Side-chain edits in a nanobody against an HD domain-containing protein

A tyrosine on a helix of the target, an HD domain-containing protein, offers a binder both an aromatic ring to lean against and a hydrogen-bonding partner. The site around it combines hydrophobic side chains with several acidic and a few basic ones.

Target sequence: MTKEVHDSLLSDLQEFFKDDYSGHDFNHTMRVYKLANNIAIQEHANLEIVSLAALLHDVDDVKLTQSINYQNARLLMNKYGIDQATQEEVIAIIQDVSFKGNQSKSPSTLEGKIVQDADRLDAIGAIGIARAFTFGGNHNRPLYNDEKPERNMDETSYRQHQSSTINHFYEKLLLLKDMMNTECARVLADQRHQFMVNYLEEFFDEIEGKK

Starting nanobody: QVQLVESGGGLVQAGGSLRLSCAASGLTSLILAIAWFRRAPGKEREFVAAIRLRSGTTYYADSVKGRFTISRDHAKNTVSLQMNSLRPEDTAVYYCAATLVILGAEQLGPDDFDYWGQGTRVTVSA

Folding the sequences together gives this model.
Amino acid sequence: MTKEVHDSLLSDLQEFFKDDYSGHDFNHTMRVYKLANNIAIQEHANLEIVSLAALLHDVDDVKLTQSINYQNARLLMNKYGIDQATQEEVIAIIQDVSFKGNQSKSPSTLEGKIVQDADRLDAIGAIGIARAFTFGGNHNRPLYNDEKPERNMDETSYRQHQSSTINHFYEKLLLLKDMMNTECARVLADQRHQFMVNYLEEFFDEIEGKK
Amino acid sequence: QVQLVESGGGLVQAGGSLRLSCAASGLTSLILAIAWFRRAPGKEREFVAAIRLRSGTTYYADSVKGRFTISRDHAKNTVSLQMNSLRPEDTAVYYCAATLVILGAEQLGPDDFDYWGQGTRVTVSA
């Protein structure tokens, strides 16, 4: 993409997400975009495909819009003259990254693997901790309780499950480092994972009054 | 999906030493702490020692403090229990256990651990 097209697309995305005051939508998109590009450089991937997929991965999310057949991503790529073959590759990646549930599916392309890794990385580490408690607070979830974590859930059960925010770490966030597709992402995920484990140890020491 | 194998049990005279080892395999990246429990004949399992794998924070039962040391062997990815100054009362089957949640001082019962080894016998003769 030219710098002019890139800047215009970012402006369109900022307008698209403007009514979300959580910092969740546009800022998340920009963090995923930056991570995905950094990984793509190190993995020698197609930067245009990775950039487009990362920037557009949430514009058709059912929580934000009643989009049909990824129409928002298609309209934005048409606006900037992205060829049809590139659009279909980007749409396939967006579809793979947006999939929820068992989470065993790996994208078929290197570019798809990178965008999925970047999106998963944004759910862990220091940012991931903050996002988890913001989500829990917005959904009236307790910080922690005596319930044991539920493992081996399918996507439907996971979406309907309302456990404590601490249990969400055990049920999902601490699993993500082992789901990375690329070596570059695995290195980053290990660092973010270790930060979360250290956070959790301090959290429980404070509960017990020892720190 | 986690398997634990103990080794190092045997017969030793009172005052002697033994070192037990626990090797973990499978989805070991999910393990947050490893503990040793023991069961004497006719008794229930009791907590012996535990270690948090990330920080190295340790916990000991009062009956073994100062005599037993739990540690992680980074080269072999194992957890060891060094048992010194052994007494006949230490005679038991020793079990390695792993937990997938953060271990605190109030989470040291058998029900707080998700995976168990088959045990290794330690006999301390007078």

Residues are numbered sequentially along each chain, not by an antibody scheme. The tyrosine is the target's Tyr170, and the starting nanobody meets it with Val101 and Ile102 of CDR3. CDR1 reaches the target's Leu175, Asp178 and Val197, while CDR2 meets Val197, Glu201 and Asp205. All structures and effects on binding described here are computed, not measured. Each candidate is made by editing the best design so far and is compared with it.

Candidate 1. G104T adds a side chain in CDR3, where Gly104 only grazes the target's Glu208. With this edit in place, the nanobody is predicted to bind better, and the edit is carried forward. Thr104 rests against the target's Phe204 and Glu208. It probably fills space that glycine leaves empty, and its branched side chain may also steady the loop.

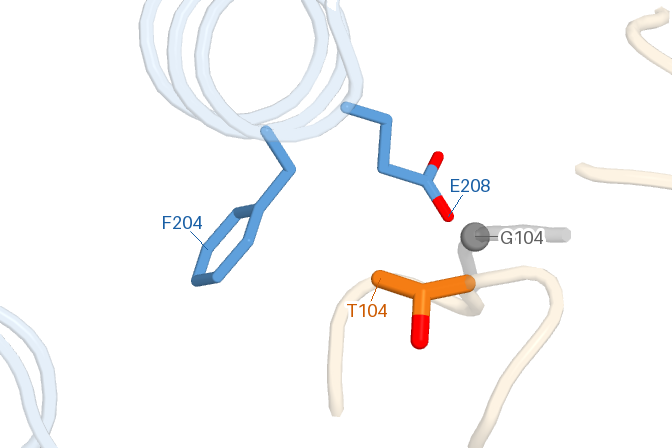
G104T beside the target's Phe204 and Glu208, with the old residue in gray, the new side chain in orange and target residues in blue. Throughout, dashed lines are the polar contacts of just the one model drawn; the text follows the consensus of the predictions, so the two can differ.

Candidate 2. I102N puts an amide in place of Ile102, which hydrogen-bonds through the backbone to the target's Tyr170 and nestles among Tyr170, Leu200, Glu201 and Phe204. The prediction is a far worse binder, so isoleucine stays. No reliable bound arrangement emerges, leaving no new contacts to inspect. A polar amide is probably costly to bury among these largely hydrophobic neighbors.

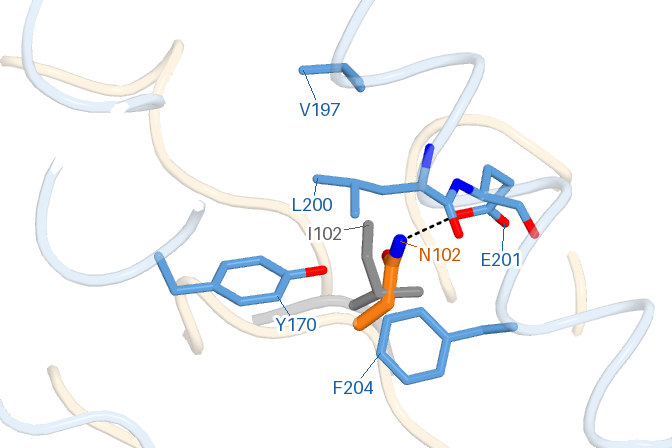
I102N with the target's Tyr170, Val197, Leu200, Glu201 and Phe204.

Candidate 3. E106S shortens and neutralizes Glu106 of CDR3, which makes only glancing contact with the target's Glu208. This nanobody is expected to bind more tightly than the best design so far, and takes its place. Ser106 forms a hydrogen bond to Glu208. The likely gain comes from exchanging repulsion between carboxylates for a hydroxyl that can donate to the target's acid.

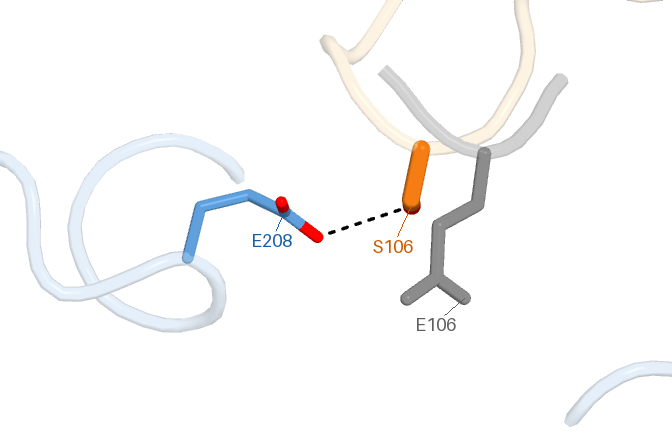
E106S beside the target's Glu208.

Candidate 4. L32F brings an aromatic ring into CDR1, where Leu32 now lies against the target's Tyr170 and Val197. A large impairment is predicted, and the edit is dropped. Phe32 keeps those partners and adds Leu174, while the nanobody's Arg52 and Tyr59 gain polar contacts with Glu208. However, its Ser29, Leu30 and Arg52 lose their contacts with the target's Asp178, Leu175 and Glu201, respectively. The ring may push CDR1 out of position.

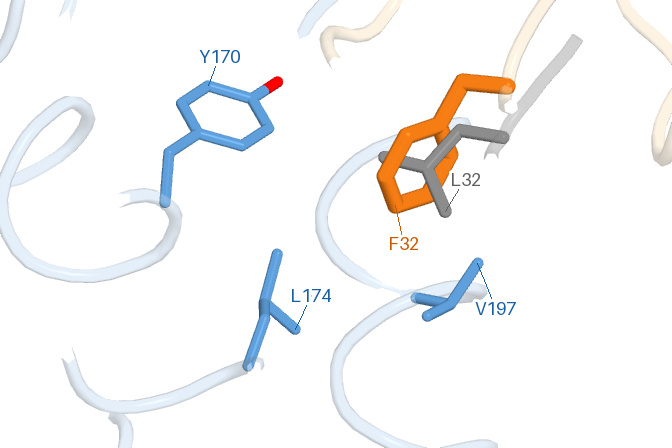
L32F with the target's Tyr170, Leu174 and Val197.

Candidate 5. S29R places a long, positive side chain in CDR1, where Ser29 hydrogen-bonds to the target's Asp178. The computed outcome is a less stable complex, so serine is retained. Arg29 lies along Asp178 and forms a salt bridge with it. That pairing may not repay the cost of immobilizing a flexible side chain and stripping water from its charge.

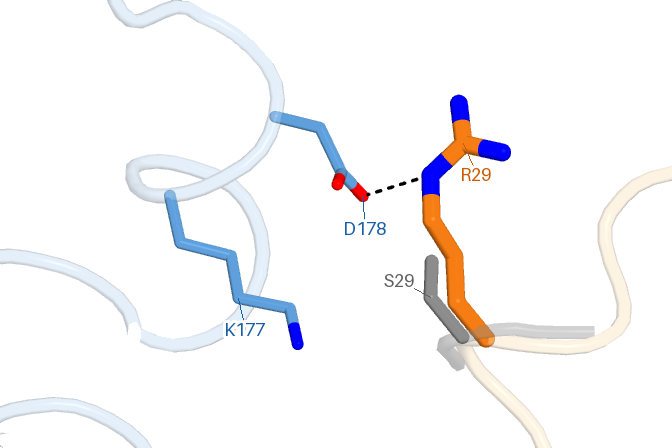
S29R with the target's Lys177 and Asp178.

Candidate 6. S29D puts a negative charge in place of the same serine, the partner of the target's Asp178. With aspartate there, the nanobody is predicted to bind worse, and the edit is set aside. Asp29 forms a salt bridge with the target's Lys177 but sits close to the like charge of Asp178. The nanobody also loses Arg52's packing against Glu201, Ile102's against Tyr170 and Ser106's bond to Glu208. Adjacent opposite charges on the target may make a neutral residue the easier fit.

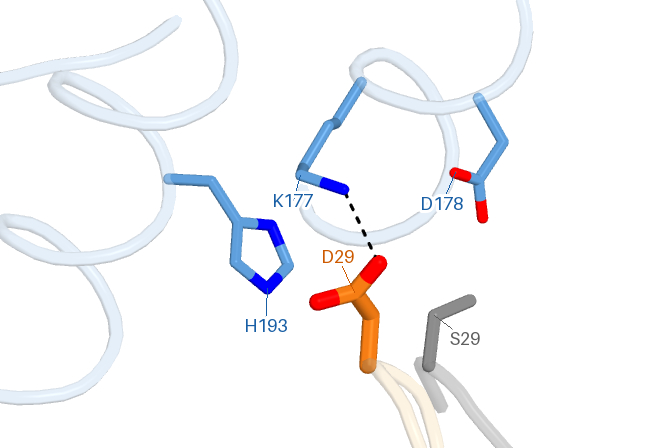
S29D with the target's Lys177, Asp178 and His193.

Candidate 7. S55K introduces lysine in CDR2, where Ser55 hydrogen-bonds to the target's Glu201. The result is a worse predicted binder, which is not kept. Lys55 forms a salt bridge with the target's Asp205 but approaches its Lys211. The nanobody's Ser29 gains a hydrogen bond to Lys177, while Arg52, Ile102 and Ser106 lose the same contacts as in candidate 6. Extra length and nearby positive charge plausibly outweigh the new pairing.

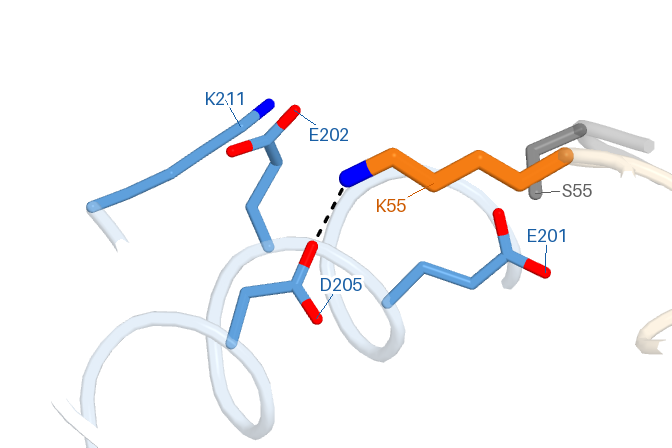
S55K with the target's Glu201, Glu202, Asp205 and Lys211.

Candidate 8. L32M exchanges the leucine touching the target's Tyr170 and Val197 for an unbranched side chain of similar size. Binding is expected to be weaker than for the best design so far, which stands. Met32 touches only Val197, and the nanobody loses Ile102's packing against Tyr170 and Ser106's bond to Glu208. Hydrophobicity alone seems insufficient here, and leucine's forked tip may help seat the tyrosine.

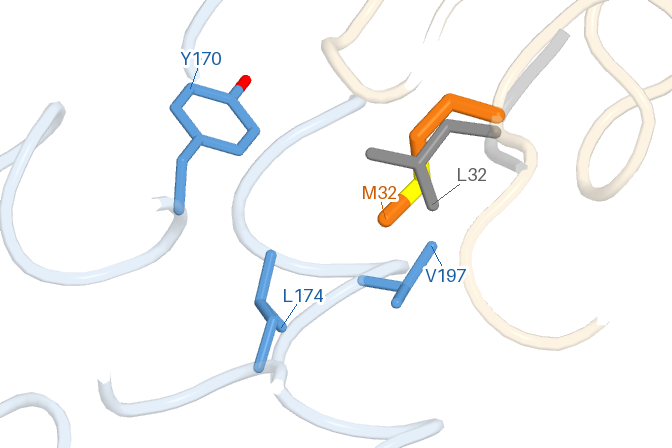
L32M with the target's Tyr170, Leu174 and Val197.

Candidate 9. I102W puts the largest side chain where Ile102 sits among the target's Tyr170, Leu200, Glu201 and Phe204. The modelled effect is a severe impairment, and the edit is discarded. The nanobody cannot be placed on the target with confidence, so contacts offer no explanation. Tryptophan is hydrophobic, but its indole is probably too bulky for this space.

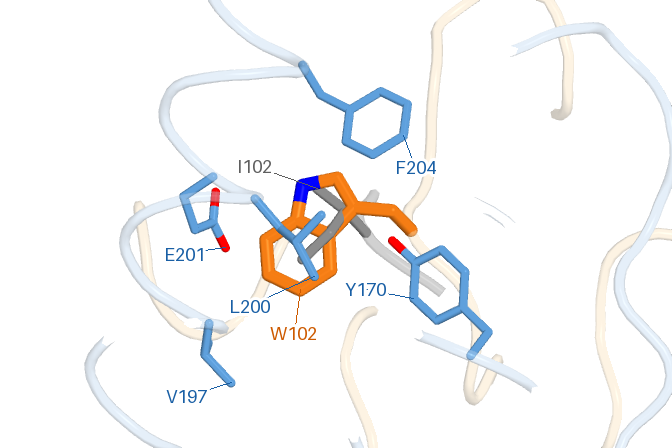
I102W with the target's Tyr170, Val197, Leu200, Glu201 and Phe204.

Candidate 10. S29T and I102L come together, changing the serine bonded to the target's Asp178 and the isoleucine lodged against Tyr170 and its neighbors. The pair is predicted to destabilize the complex greatly, and neither edit is kept. Thr29 preserves the hydrogen bond. Leu102 retains the backbone bond and touches Leu200, Glu201 and Phe204, but no longer leans on Tyr170. The nanobody's Arg52 and Ser106 also lose contacts with Glu201 and Glu208. Altered branching at position 102 may be responsible, though the edits' effects cannot be separated.

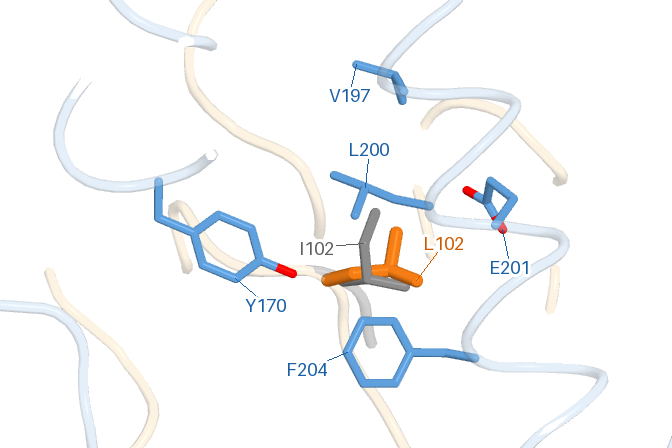
I102L with the target's Tyr170, Val197, Leu200, Glu201 and Phe204.

Candidate 11. S55H substitutes an imidazole ring for the hydroxyl of Ser55, which bonds to the target's Glu201. With histidine in place, predicted binding is worse, so serine remains. His55 hydrogen-bonds to the target's Asn198 and lies against Glu201 and Glu202, and the nanobody's Arg52 and Tyr59 engage Glu208. Meanwhile its Ser29 and Ser106 lose their hydrogen bonds, and Ile102 its packing against Tyr170. Accommodating a larger residue appears to shift the other loops.

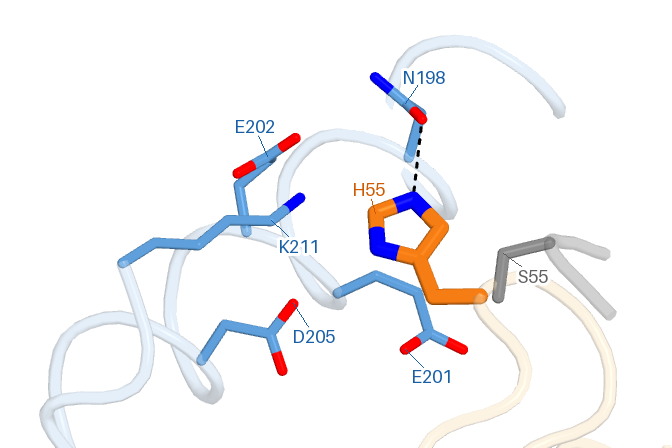
S55H with the target's Asn198, Glu201, Glu202, Asp205 and Lys211.

Candidate 12. L32W sets an indole where Leu32 meets the target's Tyr170 and Val197. The computation gives a much worse binder, and leucine stays. Trp32 touches both and reaches Leu200, with the nanobody's Arg52 and Tyr59 again engaging Glu208. Lost are Ser29's bond to Asp178, Arg52's packing against Glu201 and Ile102's against Tyr170. As with phenylalanine, extra local contact seems to come at the expense of the wider fit.

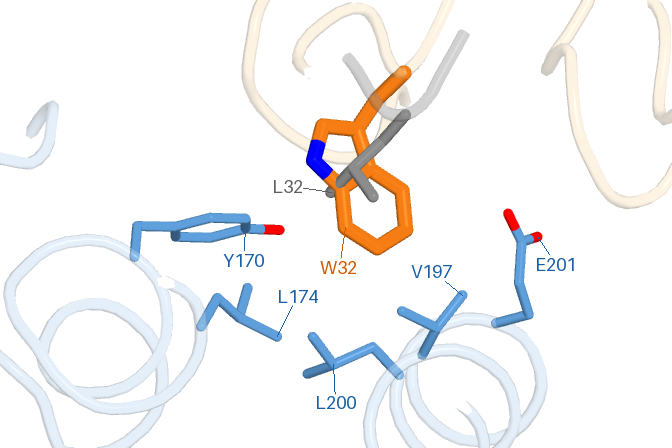
L32W with the target's Tyr170, Leu174, Val197, Leu200 and Glu201.

Candidate 13. I102P replaces the isoleucine that meets the target's Tyr170 through both packing and a backbone hydrogen bond. This nanobody is expected to bind far more weakly than the best design so far, and is not taken forward. Its position on the target is too uncertain to read contacts from. Proline lacks a backbone NH, restricts the loop and has less reach than isoleucine, any of which could matter.

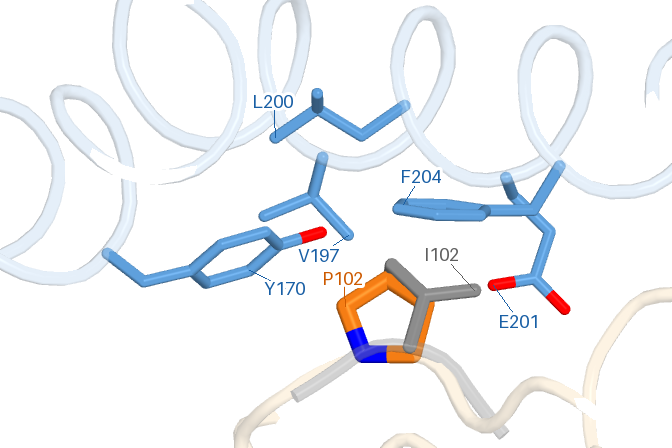
I102P with the target's Tyr170, Val197, Leu200, Glu201 and Phe204.

Candidate 14. L32I moves the branch point of the side chain that touches the target's Tyr170 and Val197. The predicted impairment is large, and the edit is dropped. Ile32 keeps only Val197, while the nanobody's Ile102 stops leaning on Tyr170 and Ser106 releases Glu208. Methionine loses the same contacts at less cost, so they do not explain the size of the effect. Branching next to the backbone may also strain CDR1.

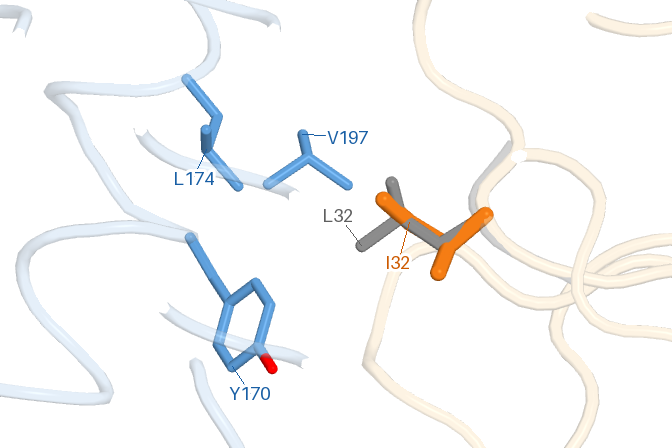
L32I with the target's Tyr170, Leu174 and Val197.

Candidate 15. R54A and V101T are made together. Arg54 of CDR2 lies against the target's Val197 and Asn198 and hydrogen-bonds to the latter, while Val101 of CDR3 touches Pro149 and Tyr170. The pair is computed to stabilize the complex, and both edits are carried forward. Ala54 merely brushes the target's Gln194, Val197, Asn198 and Glu201, and Thr101 keeps valine's partners. These contacts do not explain the gain. Removing a long, flexible arginine might ease the fit, but neither edit can be credited alone.

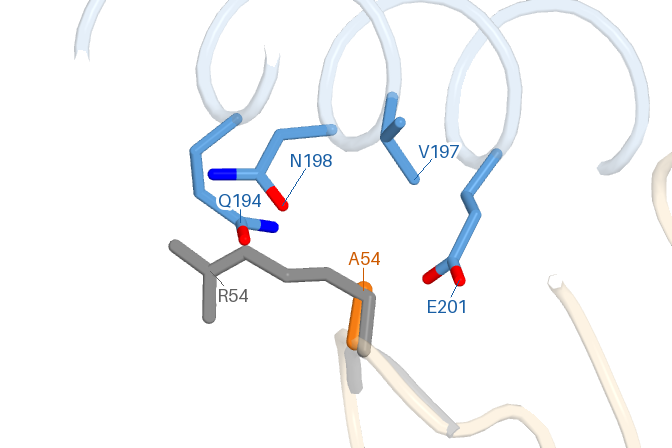
R54A with the target's Gln194, Val197, Asn198 and Glu201.

Candidate 16. I102F and S106K both alter CDR3, where Ile102 touches the target's Tyr170, Leu200, Glu201 and Phe204, and Ser106 bonds to Glu208. With both in place, the nanobody is predicted to bind far worse, and neither is kept. Phe102 retains isoleucine's contacts, but Lys106 finds no lasting partner. The nanobody's Leu32 and Arg52 lose their packing against Val197 and Glu201. The ring may wedge the surfaces apart, the lost serine bond may matter, or both.

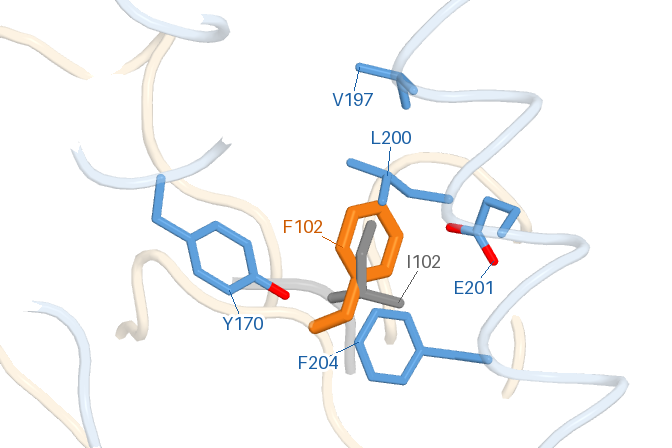
I102F with the target's Tyr170, Val197, Leu200, Glu201 and Phe204.

Candidate 17. S55K is now made alongside Ala54 and Thr101, with Ser55 still bonded to the target's Glu201 beforehand. The prediction is a worse binder, so serine stays. Lys55 lies against Glu201, makes a backbone hydrogen bond with it and forms a salt bridge with Glu202, but again nears the target's Lys211. Glu208 trades its bond with the nanobody's Ser106 for a backbone bond with Ala105. The agreement across both backgrounds suggests that position 55 suits a small, neutral residue.

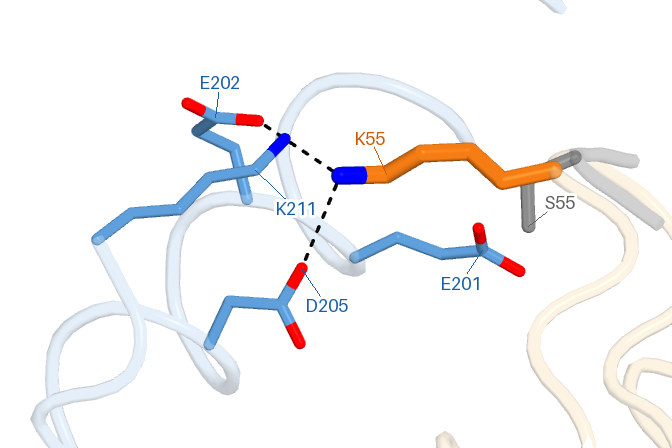
S55K with the target's Glu201, Glu202, Asp205 and Lys211.

Candidate 18. S29K puts lysine in place of the serine that hydrogen-bonds to the target's Asp178. The nanobody is expected to bind less tightly than the best design so far, which is retained. Lys29 makes no salt bridge with Asp178 and instead lies near the target's Lys177. A hydrogen bond has probably been traded for repulsion, consistent with the poorer showing of the other charged residues here.

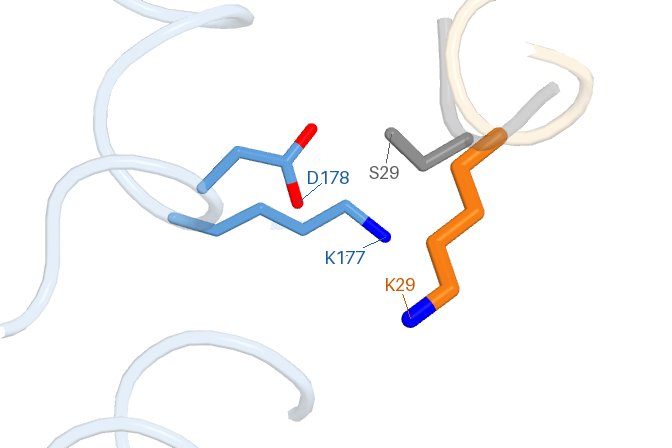
S29K with the target's Lys177 and Asp178.

The best design overall is candidate 15, carrying R54A, V101T, G104T and E106S. It is predicted to bind far better than the starting nanobody, and its interface is modelled with confidence.

Final sequence: QVQLVESGGGLVQAGGSLRLSCAASGLTSLILAIAWFRRAPGKEREFVAAIRLASGTTYYADSVKGRFTISRDHAKNTVSLQMNSLRPEDTAVYYCAATLTILTASQLGPDDFDYWGQGTRVTVSA

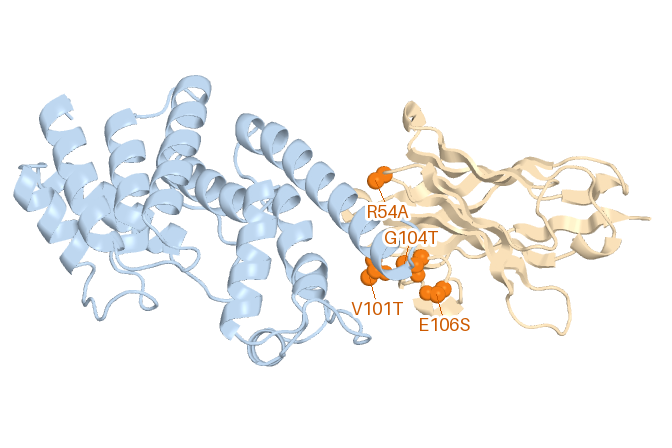
The whole final complex, with the target in pale blue, the nanobody in pale orange and the side chains that differ from the start as orange spheres.

The predictions favor a closely fitted hydrophobic center. The nanobody's Ile102 sits among the target's Tyr170, Leu200, Glu201 and Phe204, with Leu32 against Val197, and every candidate that changes either fares worse. Threonine suits position 104, against Phe204 and Glu208, while Thr101 and Ala54 are supported only as a pair. The nanobody's Leu30, Arg52, Leu100 and Asp111 add contacts with the target's Leu175, Asp205, Arg151 and Lys148, respectively, though no candidate tests them.

Around that center, the predictions favor small, neutral hydrogen-bond donors: serines at nanobody positions 29, 55 and 106, facing the target's Asp178, Glu201 and Glu208. They argue against charge at 29, bulk at 55, glutamate at 106, and rings or altered branching at 32 and 102, as well as a polar amide at 102. On this target, a new salt bridge or a larger contact is no assurance of better predicted binding, particularly when contacts elsewhere are lost.